# Side-chain changes in a minibinder against a bacterial MoaD/ThiS family protein

The target is a bacterial MoaD/ThiS family protein: MIARYRVRIPSPLRSYTRGHDEVIVTLPELSPDHGPPLRAIIAALDSSFPGIRFRMVDEQGKLRPHIAIFLGPKAVRDLGTPVAPDTDVMIVAALSGGD

The starting binder is: MKEKEKQRKKKKYRKQIKKVEKRLKKKKDPKIIKNVKILIKILKIMLKDFDGYADSDFNNLFKLAFAILDQ

Predicted structure:
């Protein structure tokens, strides 16, 4: 089974997505009751648009301080968070890392 | 972008943030309050670094904020 996720791309990252502010990523659906972890969606995004993952995630696999991600209405920082089917993913590049 | 147009857009977005804040004051659900406050903080940061963002960045965040407030 294939899961599809609509991912909204912030303008600082759109050079990686050829200017698109929204892309669809697909992944194998491993559980009908739960979606893949957020890290798997980011990996699928990077497979389509090489380099974009490093703009969001550091060498230790942590979300960079200036990046926020919303799964539907909920802000998340844990990349292990399961993403339910039909959940829109919004990537935001605006949070200050200095504090 | 002309400085005058930039200030006009910033004024428009500040007004829209105030509208979100006014709506938020009427909400009691802690999850709504938490997530909308995060969006307000992000929008204010984007205003400080205005040249780094497109209109669609602001509009996407406003759309999300109002969708949360309508739930």
């Amino acid at each position: 089974m294939i899961a599809r996720y609509r991912v909204r791309i912030p303008s600082p990252l759109r050079s990686y997505t050829r200017g698109h502010d929204e892309v669809i990523v697909t992944l194998p659906e491993l559980s009908p009751d739960h979606g893949p972890p957020l890290r798997a969606i980011i990996a699928a995004l990077d497979s389509s648009f090489p380099g974009i993952r490093f703009r969001m995630v550091d060498e230790q696999g942590k979300l960079r301080p200036h990046i926020a991600i919303f799964l539907g209405p909920k802000a998340v920082r844990d990349l292990g968070t399961p993403v339910a089917p039909d959940t829109d993913v919004m990537i935001v590049a605006a949070l200050s890392g200095g504090d | 972008m002309k400085e005058k147009e930039k200030q006009r857009k910033k004024k428009k977005y500040r007004k829209q943030i105030k509208k979100v804040e006014k709506r938020l004051k009427k909400k009691k659900d802690p999850k709504i309050i938490k997530n909308v406050k995060i969006l307000i903080k992000i929008l204010k940061i984007m205003l400080k670094d205005f040249d780094g963002y497109a209109d669609s960045d602001f509009n996407n965040l406003f759309k999300l904020a109002f969708a949360i407030l309508d739930q």

All structures and binding effects described here are predicted by computation rather than measured in a laboratory.

## Y53R + L64F

Predicted affinity is much lower with Y53R + L64F. In the starting binder, loop residue Tyr53 rests against target Pro12, Ala93 and Ala94 and hydrogen-bonds to the Ala93 backbone, while Leu64 in helix 3 meets target Phe70 and Met90. Arginine probably suits that nonpolar patch poorly, but the candidate has no reliable pose to confirm it.

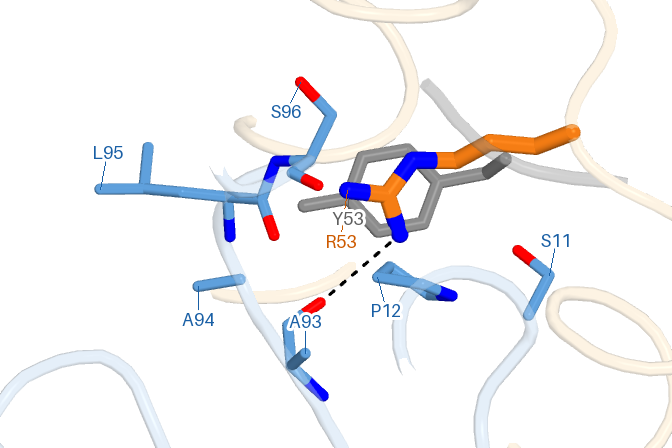
Y53R near target Pro12, Ala93 and Ala94, with the old side chain gray, the new one orange and target residues blue. Throughout, dashed lines are the polar contacts of just the one model drawn; the text counts only contacts that most of the models share.

## A54L + L64E

A54L + L64E is predicted to impair binding severely, and no convincing complex emerges. The backbone of binder Ala54 originally hydrogen-bonds to target Ser11. Leucine could crowd that loop, and glutamate would bring a charge against target Phe70 and Met90.

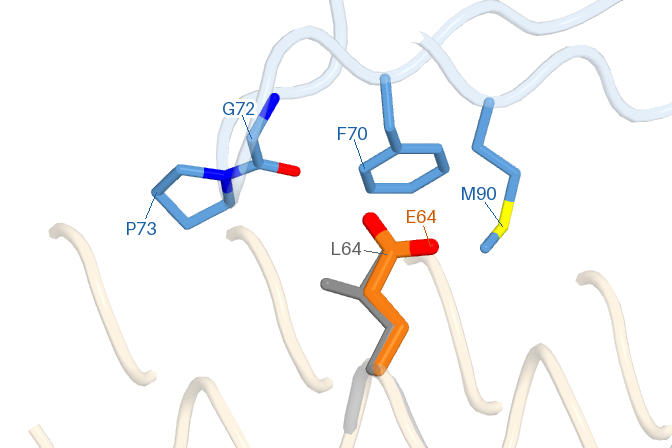
L64E laid onto the earlier pose, beside target Phe70 and Met90.

## I38L + N60A

I38L + N60A is computed to be favorable, and this candidate becomes the parent sequence. In helix 2, Leu38 retains the contact with target Phe70. In helix 3, Asn60 only grazes target Arg8, Arg14 and Met90, whereas Ala60 settles against Arg8. Binder Ile45 loses its contact with target Leu95. Both new residues favor helices, which may contribute.

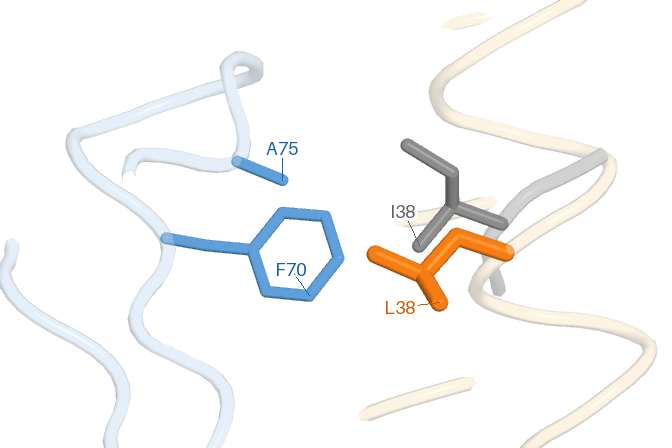
I38L beside target Phe70 and Ala75.

## A54F + A60L

A54F + A60L is predicted to be strongly deleterious. The binder's two alanines lie against target Ser11 and Arg8, respectively. Larger side chains may not fit at one or both sites, though the candidate's placement is too uncertain to tell.

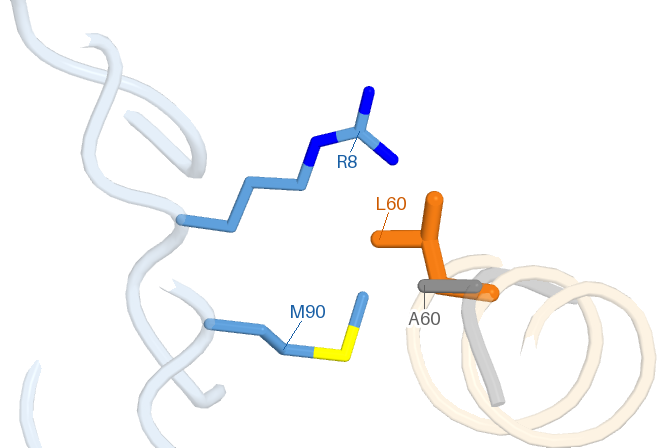
A60L beside target Arg8 and Met90.

## G52D + L64Y

With G52D + L64Y, predicted affinity is far lower, and the pose is unreliable. Binder Gly52 skims target Ser11 and Pro12 from the loop, where aspartate could restrict the backbone. Tyrosine may be too bulky for leucine's place on target Phe70 and Met90.

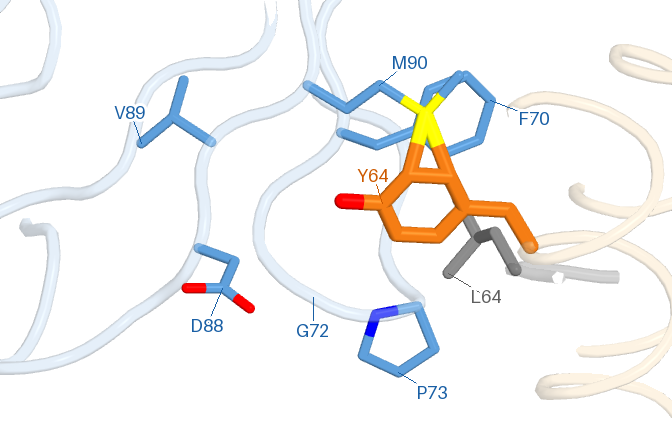
L64Y near target Phe70, Pro73 and Met90.

## K31E + I45Q

K31E + I45Q is predicted to improve binding greatly, and both helix 2 changes join the parent sequence. Lys31 has no stable partner, but Glu31 forms a salt bridge with target Lys74, which binder Asn35 now also contacts. Ile45 leans on target Ala94, while Gln45 only brushes Ala94, Ser96 and Gly97. Reversing a charge near a target lysine plausibly helps, but neither change is tested alone.

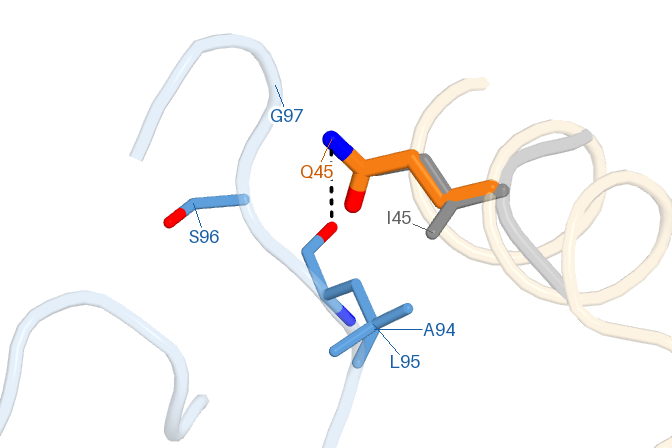
I45Q alongside target Ala94 through Gly97.

## N35M + L39M

N35M + L39M is computed to be highly unfavorable, with no dependable binding mode. In helix 2 of the parent sequence, Asn35 hydrogen-bonds to the backbone of target Pro73 and Ala75, and Leu39 covers target Phe70. Methionine cannot reproduce the amide's hydrogen bonds, which may explain part of the loss.

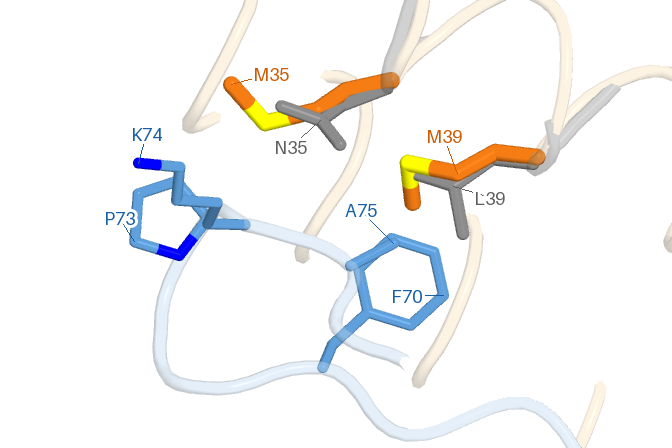
N35M + L39M laid onto the earlier pose, near target Phe70 and Pro73 through Ala75.

## Y53W + L64S

Predicted affinity is much lower for Y53W + L64S. Binder Trp53 keeps target Pro12 and Ala93 and adds Ala94, but lacks tyrosine's hydrogen bond to Ala93. Ser64 reaches target Met90 but no longer Phe70, and the bond from binder Ala54 to target Ser11 disappears. The larger ring apparently cannot offset these losses.

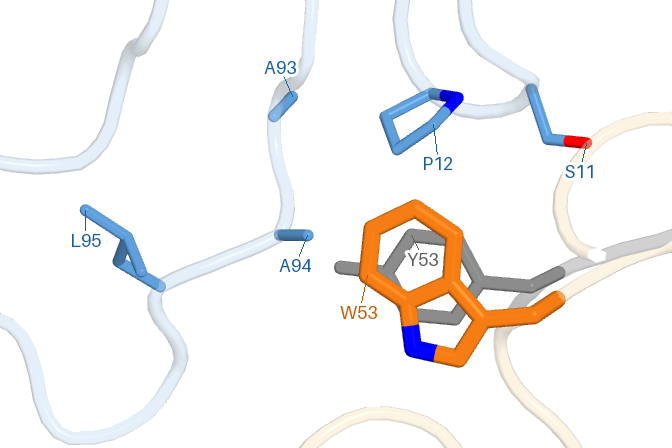
Y53W against target Pro12, Ala93 and Ala94.

## N35E + L39K

N35E + L39K is predicted to impair binding heavily, and the candidate cannot be placed with confidence. Glutamate lacks the amide that binder Asn35 offers the target backbone, and lysine puts a charge where Leu39 meets target Phe70. Either could be costly.

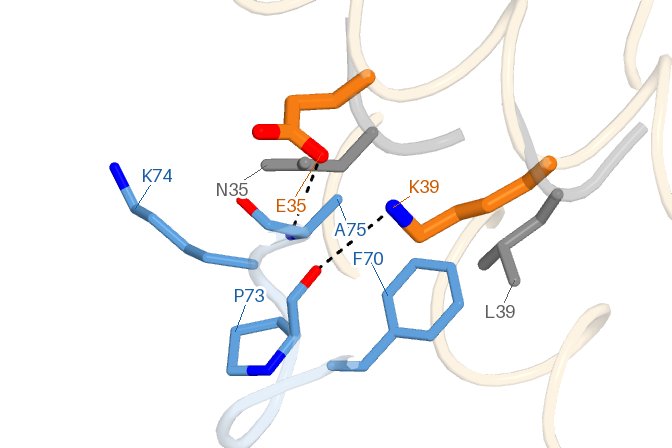
N35E + L39K near target Phe70, Pro73, Lys74 and Ala75.

## A54D + A67K

A54D + A67K is predicted to be roughly neutral, so neither change is kept. Binder Asp54 trades the backbone hydrogen bond to target Ser11 for a salt bridge with Arg14, and binder Met46 and Tyr53 pick up target Ala94. These effects may cancel. Position 67 in helix 3 has no lasting contact as either residue.

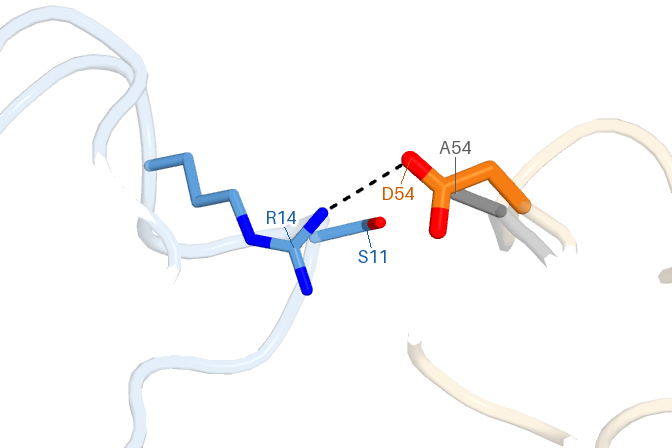
A54D beside target Ser11 and Arg14.

## I42L + Q71M

Predicted affinity is higher with I42L + Q71M, which becomes the parent sequence. In helix 2, Ile42 contacts only target Val92, whereas Leu42 spans Ala68, Phe70 and Val92. At the binder's C-terminus, Met71 lies against target Pro73, where glutamine has no consistent contact. Both add nonpolar packing, so either may account for the gain.

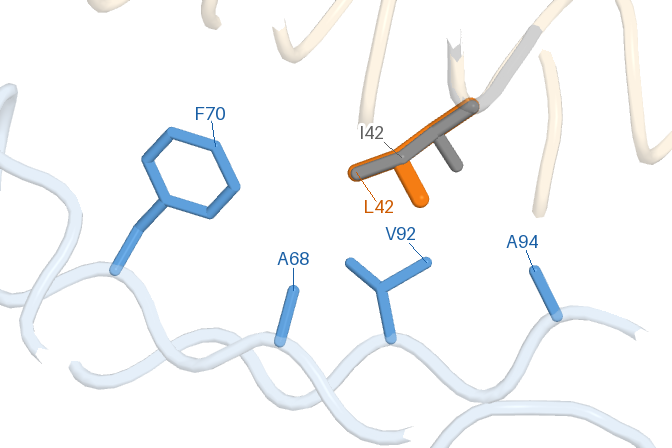
I42L among target Ala68, Phe70, Val92 and Ala94.

## E31D + L64A

The E31D + L64A candidate is computed to be very unfavorable. Binder Glu31 by now only grazes target Lys74, and the shorter Asp31 loses even that. Ala64 gives up target Phe70 and scarcely reaches Met90. The lost hydrophobic packing seems the likelier cause.

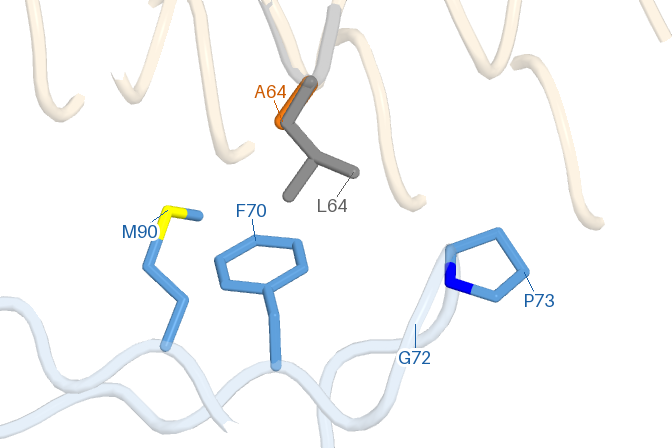
L64A facing target Phe70 and Met90.

## N35E + A60N

N35E + A60N is predicted to be highly deleterious. Binder Glu35 still touches target Lys74 and bonds to the Ala75 backbone, but the bond to Pro73 is gone. That fits the chemistry: a proline backbone can only accept hydrogen bonds, and a carboxylate cannot donate them. Restoring binder Asn60 also loosens the contact with target Arg8.

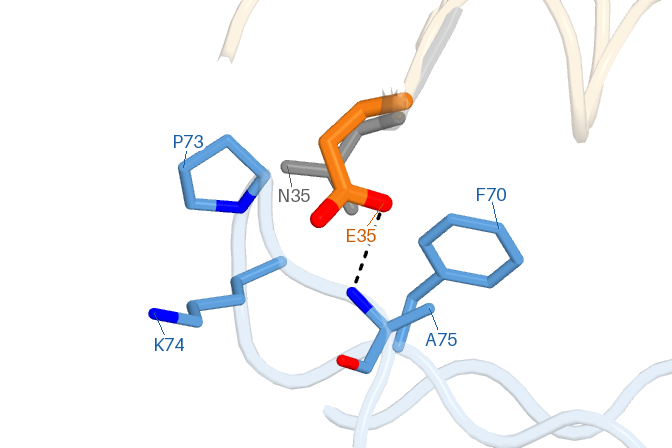
N35E beside target Pro73, Lys74 and Ala75.

## L38P + A60S

L38P + A60S gives far lower predicted affinity and no trustworthy pose. Proline probably distorts helix 2 where Leu38 meets target Phe70, while serine adds polarity where binder Ala60 rests on target Arg8.

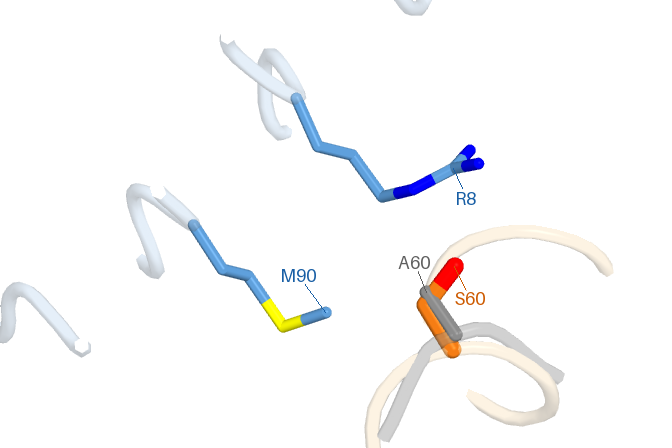
A60S near target Arg8 and Met90.

## L43G + A67K

L43G + A67K leaves predicted affinity about the same, and the parent sequence stays. Neither binder position, in helices 2 and 3, steadily touches the target before or after. Elsewhere, binder Tyr53 shifts its packing from target Ala93 to Leu95, and binder Gln45 and Leu61 lose target Ala94 and Val92, respectively, with little apparent net cost.

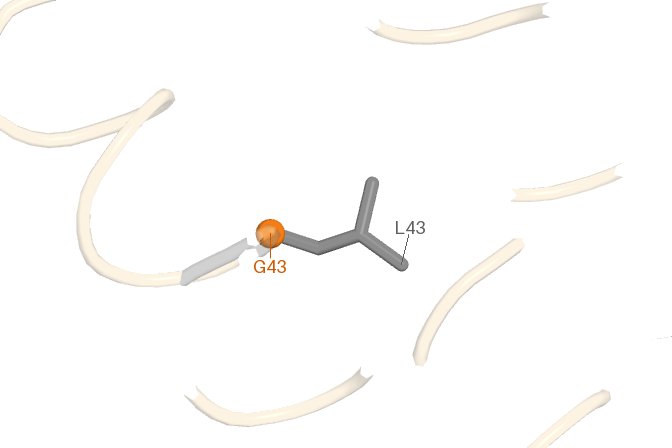
L43G, with no target residue near enough to draw.

## L38F + D49Y

L38F + D49Y is predicted to impair binding sharply. Binder Phe38 extends from target Phe70 to Ala68 and Ala75, and loop residue Tyr49 adds target Ser96 and Gly97 to aspartate's Leu95 contact. Binder Tyr53 also gains Leu95, and the backbone bond to target Ser11 moves from binder Ala54 to Gly52. These contacts do not readily explain the drop.

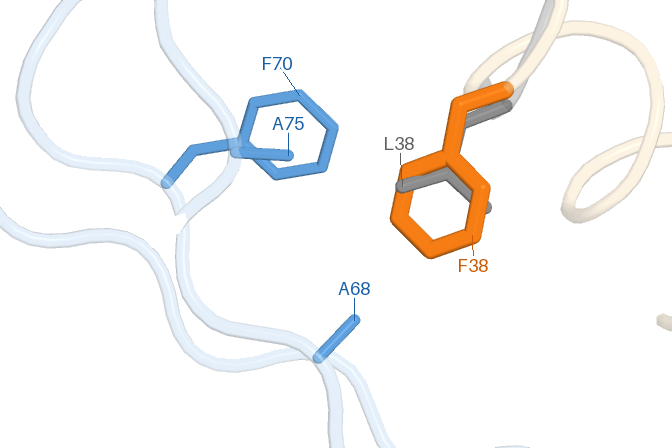
L38F among target Ala68, Phe70 and Ala75.

## L39Y + L64F

L39Y + L64F is computed to be strongly unfavorable. Both binder leucines sit against target Phe70, so aromatic replacements may overcrowd it, although no reliable complex is available to inspect.

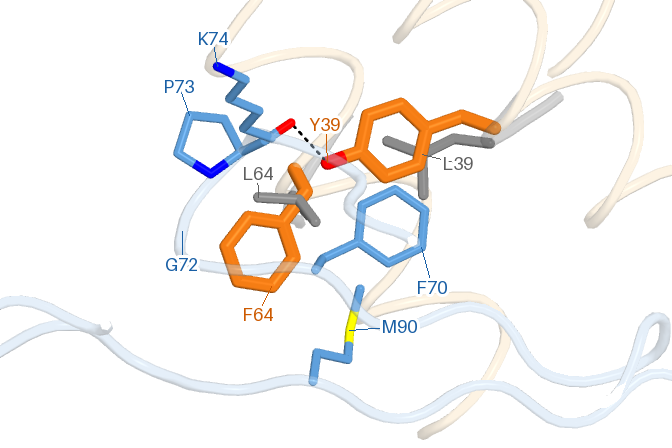
L39Y + L64F around target Phe70, Pro73 and Met90.

## L61W + I68F

Predicted affinity is far lower for L61W + I68F, whose binding mode is uncertain. In helix 3 of the parent sequence, Leu61 contacts target Met90 and Val92, and Ile68 contacts target Pro73. Large rings might keep the helix from seating.

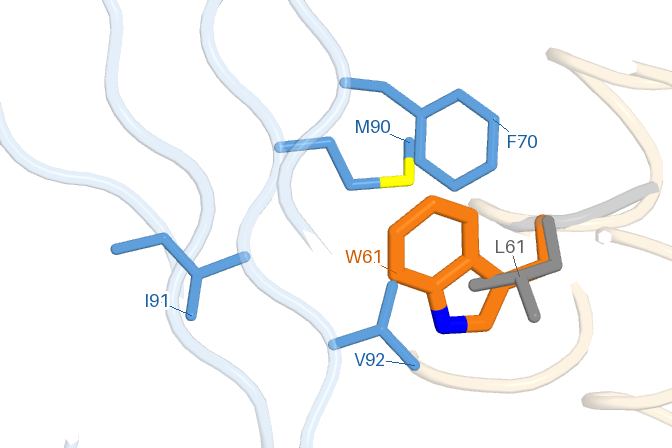
L61W laid onto the earlier pose, near target Phe70, Met90 and Val92.

## K41A + Q45R

K41A + Q45R is predicted to be deleterious and is not kept. In helix 2, Ala41 forfeits lysine's salt bridge with target Asp99, while Arg45 touches target Ala94 as glutamine does. The missing charge pair is a plausible cause.

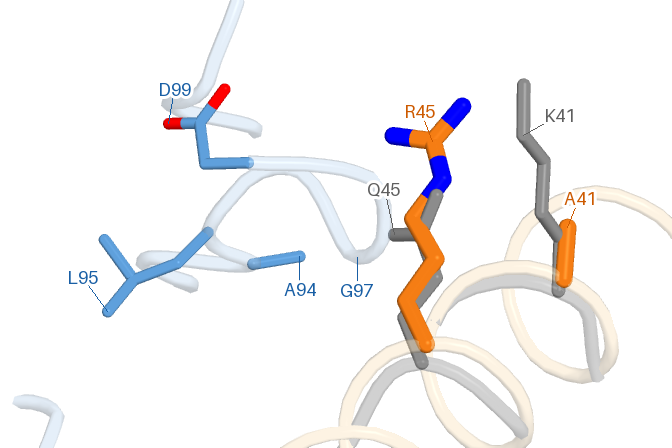
K41A + Q45R near target Ala94 and Asp99.

## What the predictions favor for this target

The best candidate carries K31E + I38L + I42L + I45Q + N60A + Q71M, with a confidently modelled interface and much higher predicted affinity than the start.

Its sequence is: MKEKEKQRKKKKYRKQIKKVEKRLKKKKDPEIIKNVKLLIKLLKQMLKDFDGYADSDFNALFKLAFAILDM

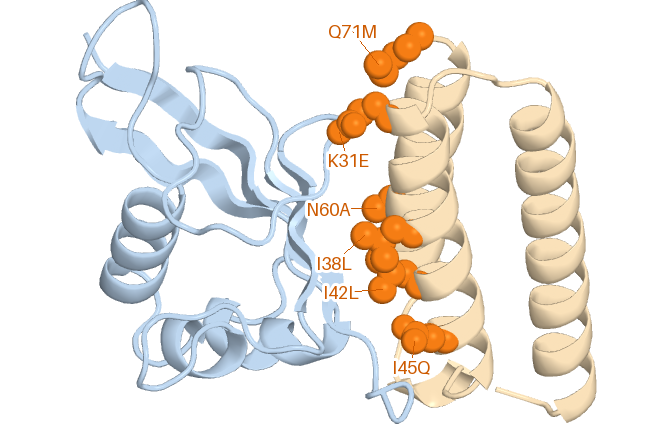
The final complex, with the target pale blue, the binder pale orange and changed side chains as orange spheres.

The predictions favor aliphatic side chains over target Phe70, Met90 and Val92: leucines at binder positions 38, 39, 42, 61 and 64, with Ile68 and Met71 on target Pro73. A small alanine at binder position 60 suits target Arg8.

Around that core, they favor specific polar partners. Binder Asn35 and Tyr53 bond to the target backbone, binder Ala54, Ser56 and Asp57 engage target Ser11 and Arg14, and binder Lys41 pairs with target Asp99. Binder Glu31 and Gln45 are favored together, although the salt bridge to target Lys74 does not persist.

Because changes come in pairs, individual preferences remain inferences. Still, the predictions argue against aromatic, charged or much smaller residues in the leucine core, proline in helix 2, and replacements that sacrifice the hydrogen bonds of binder Asn35 or Tyr53.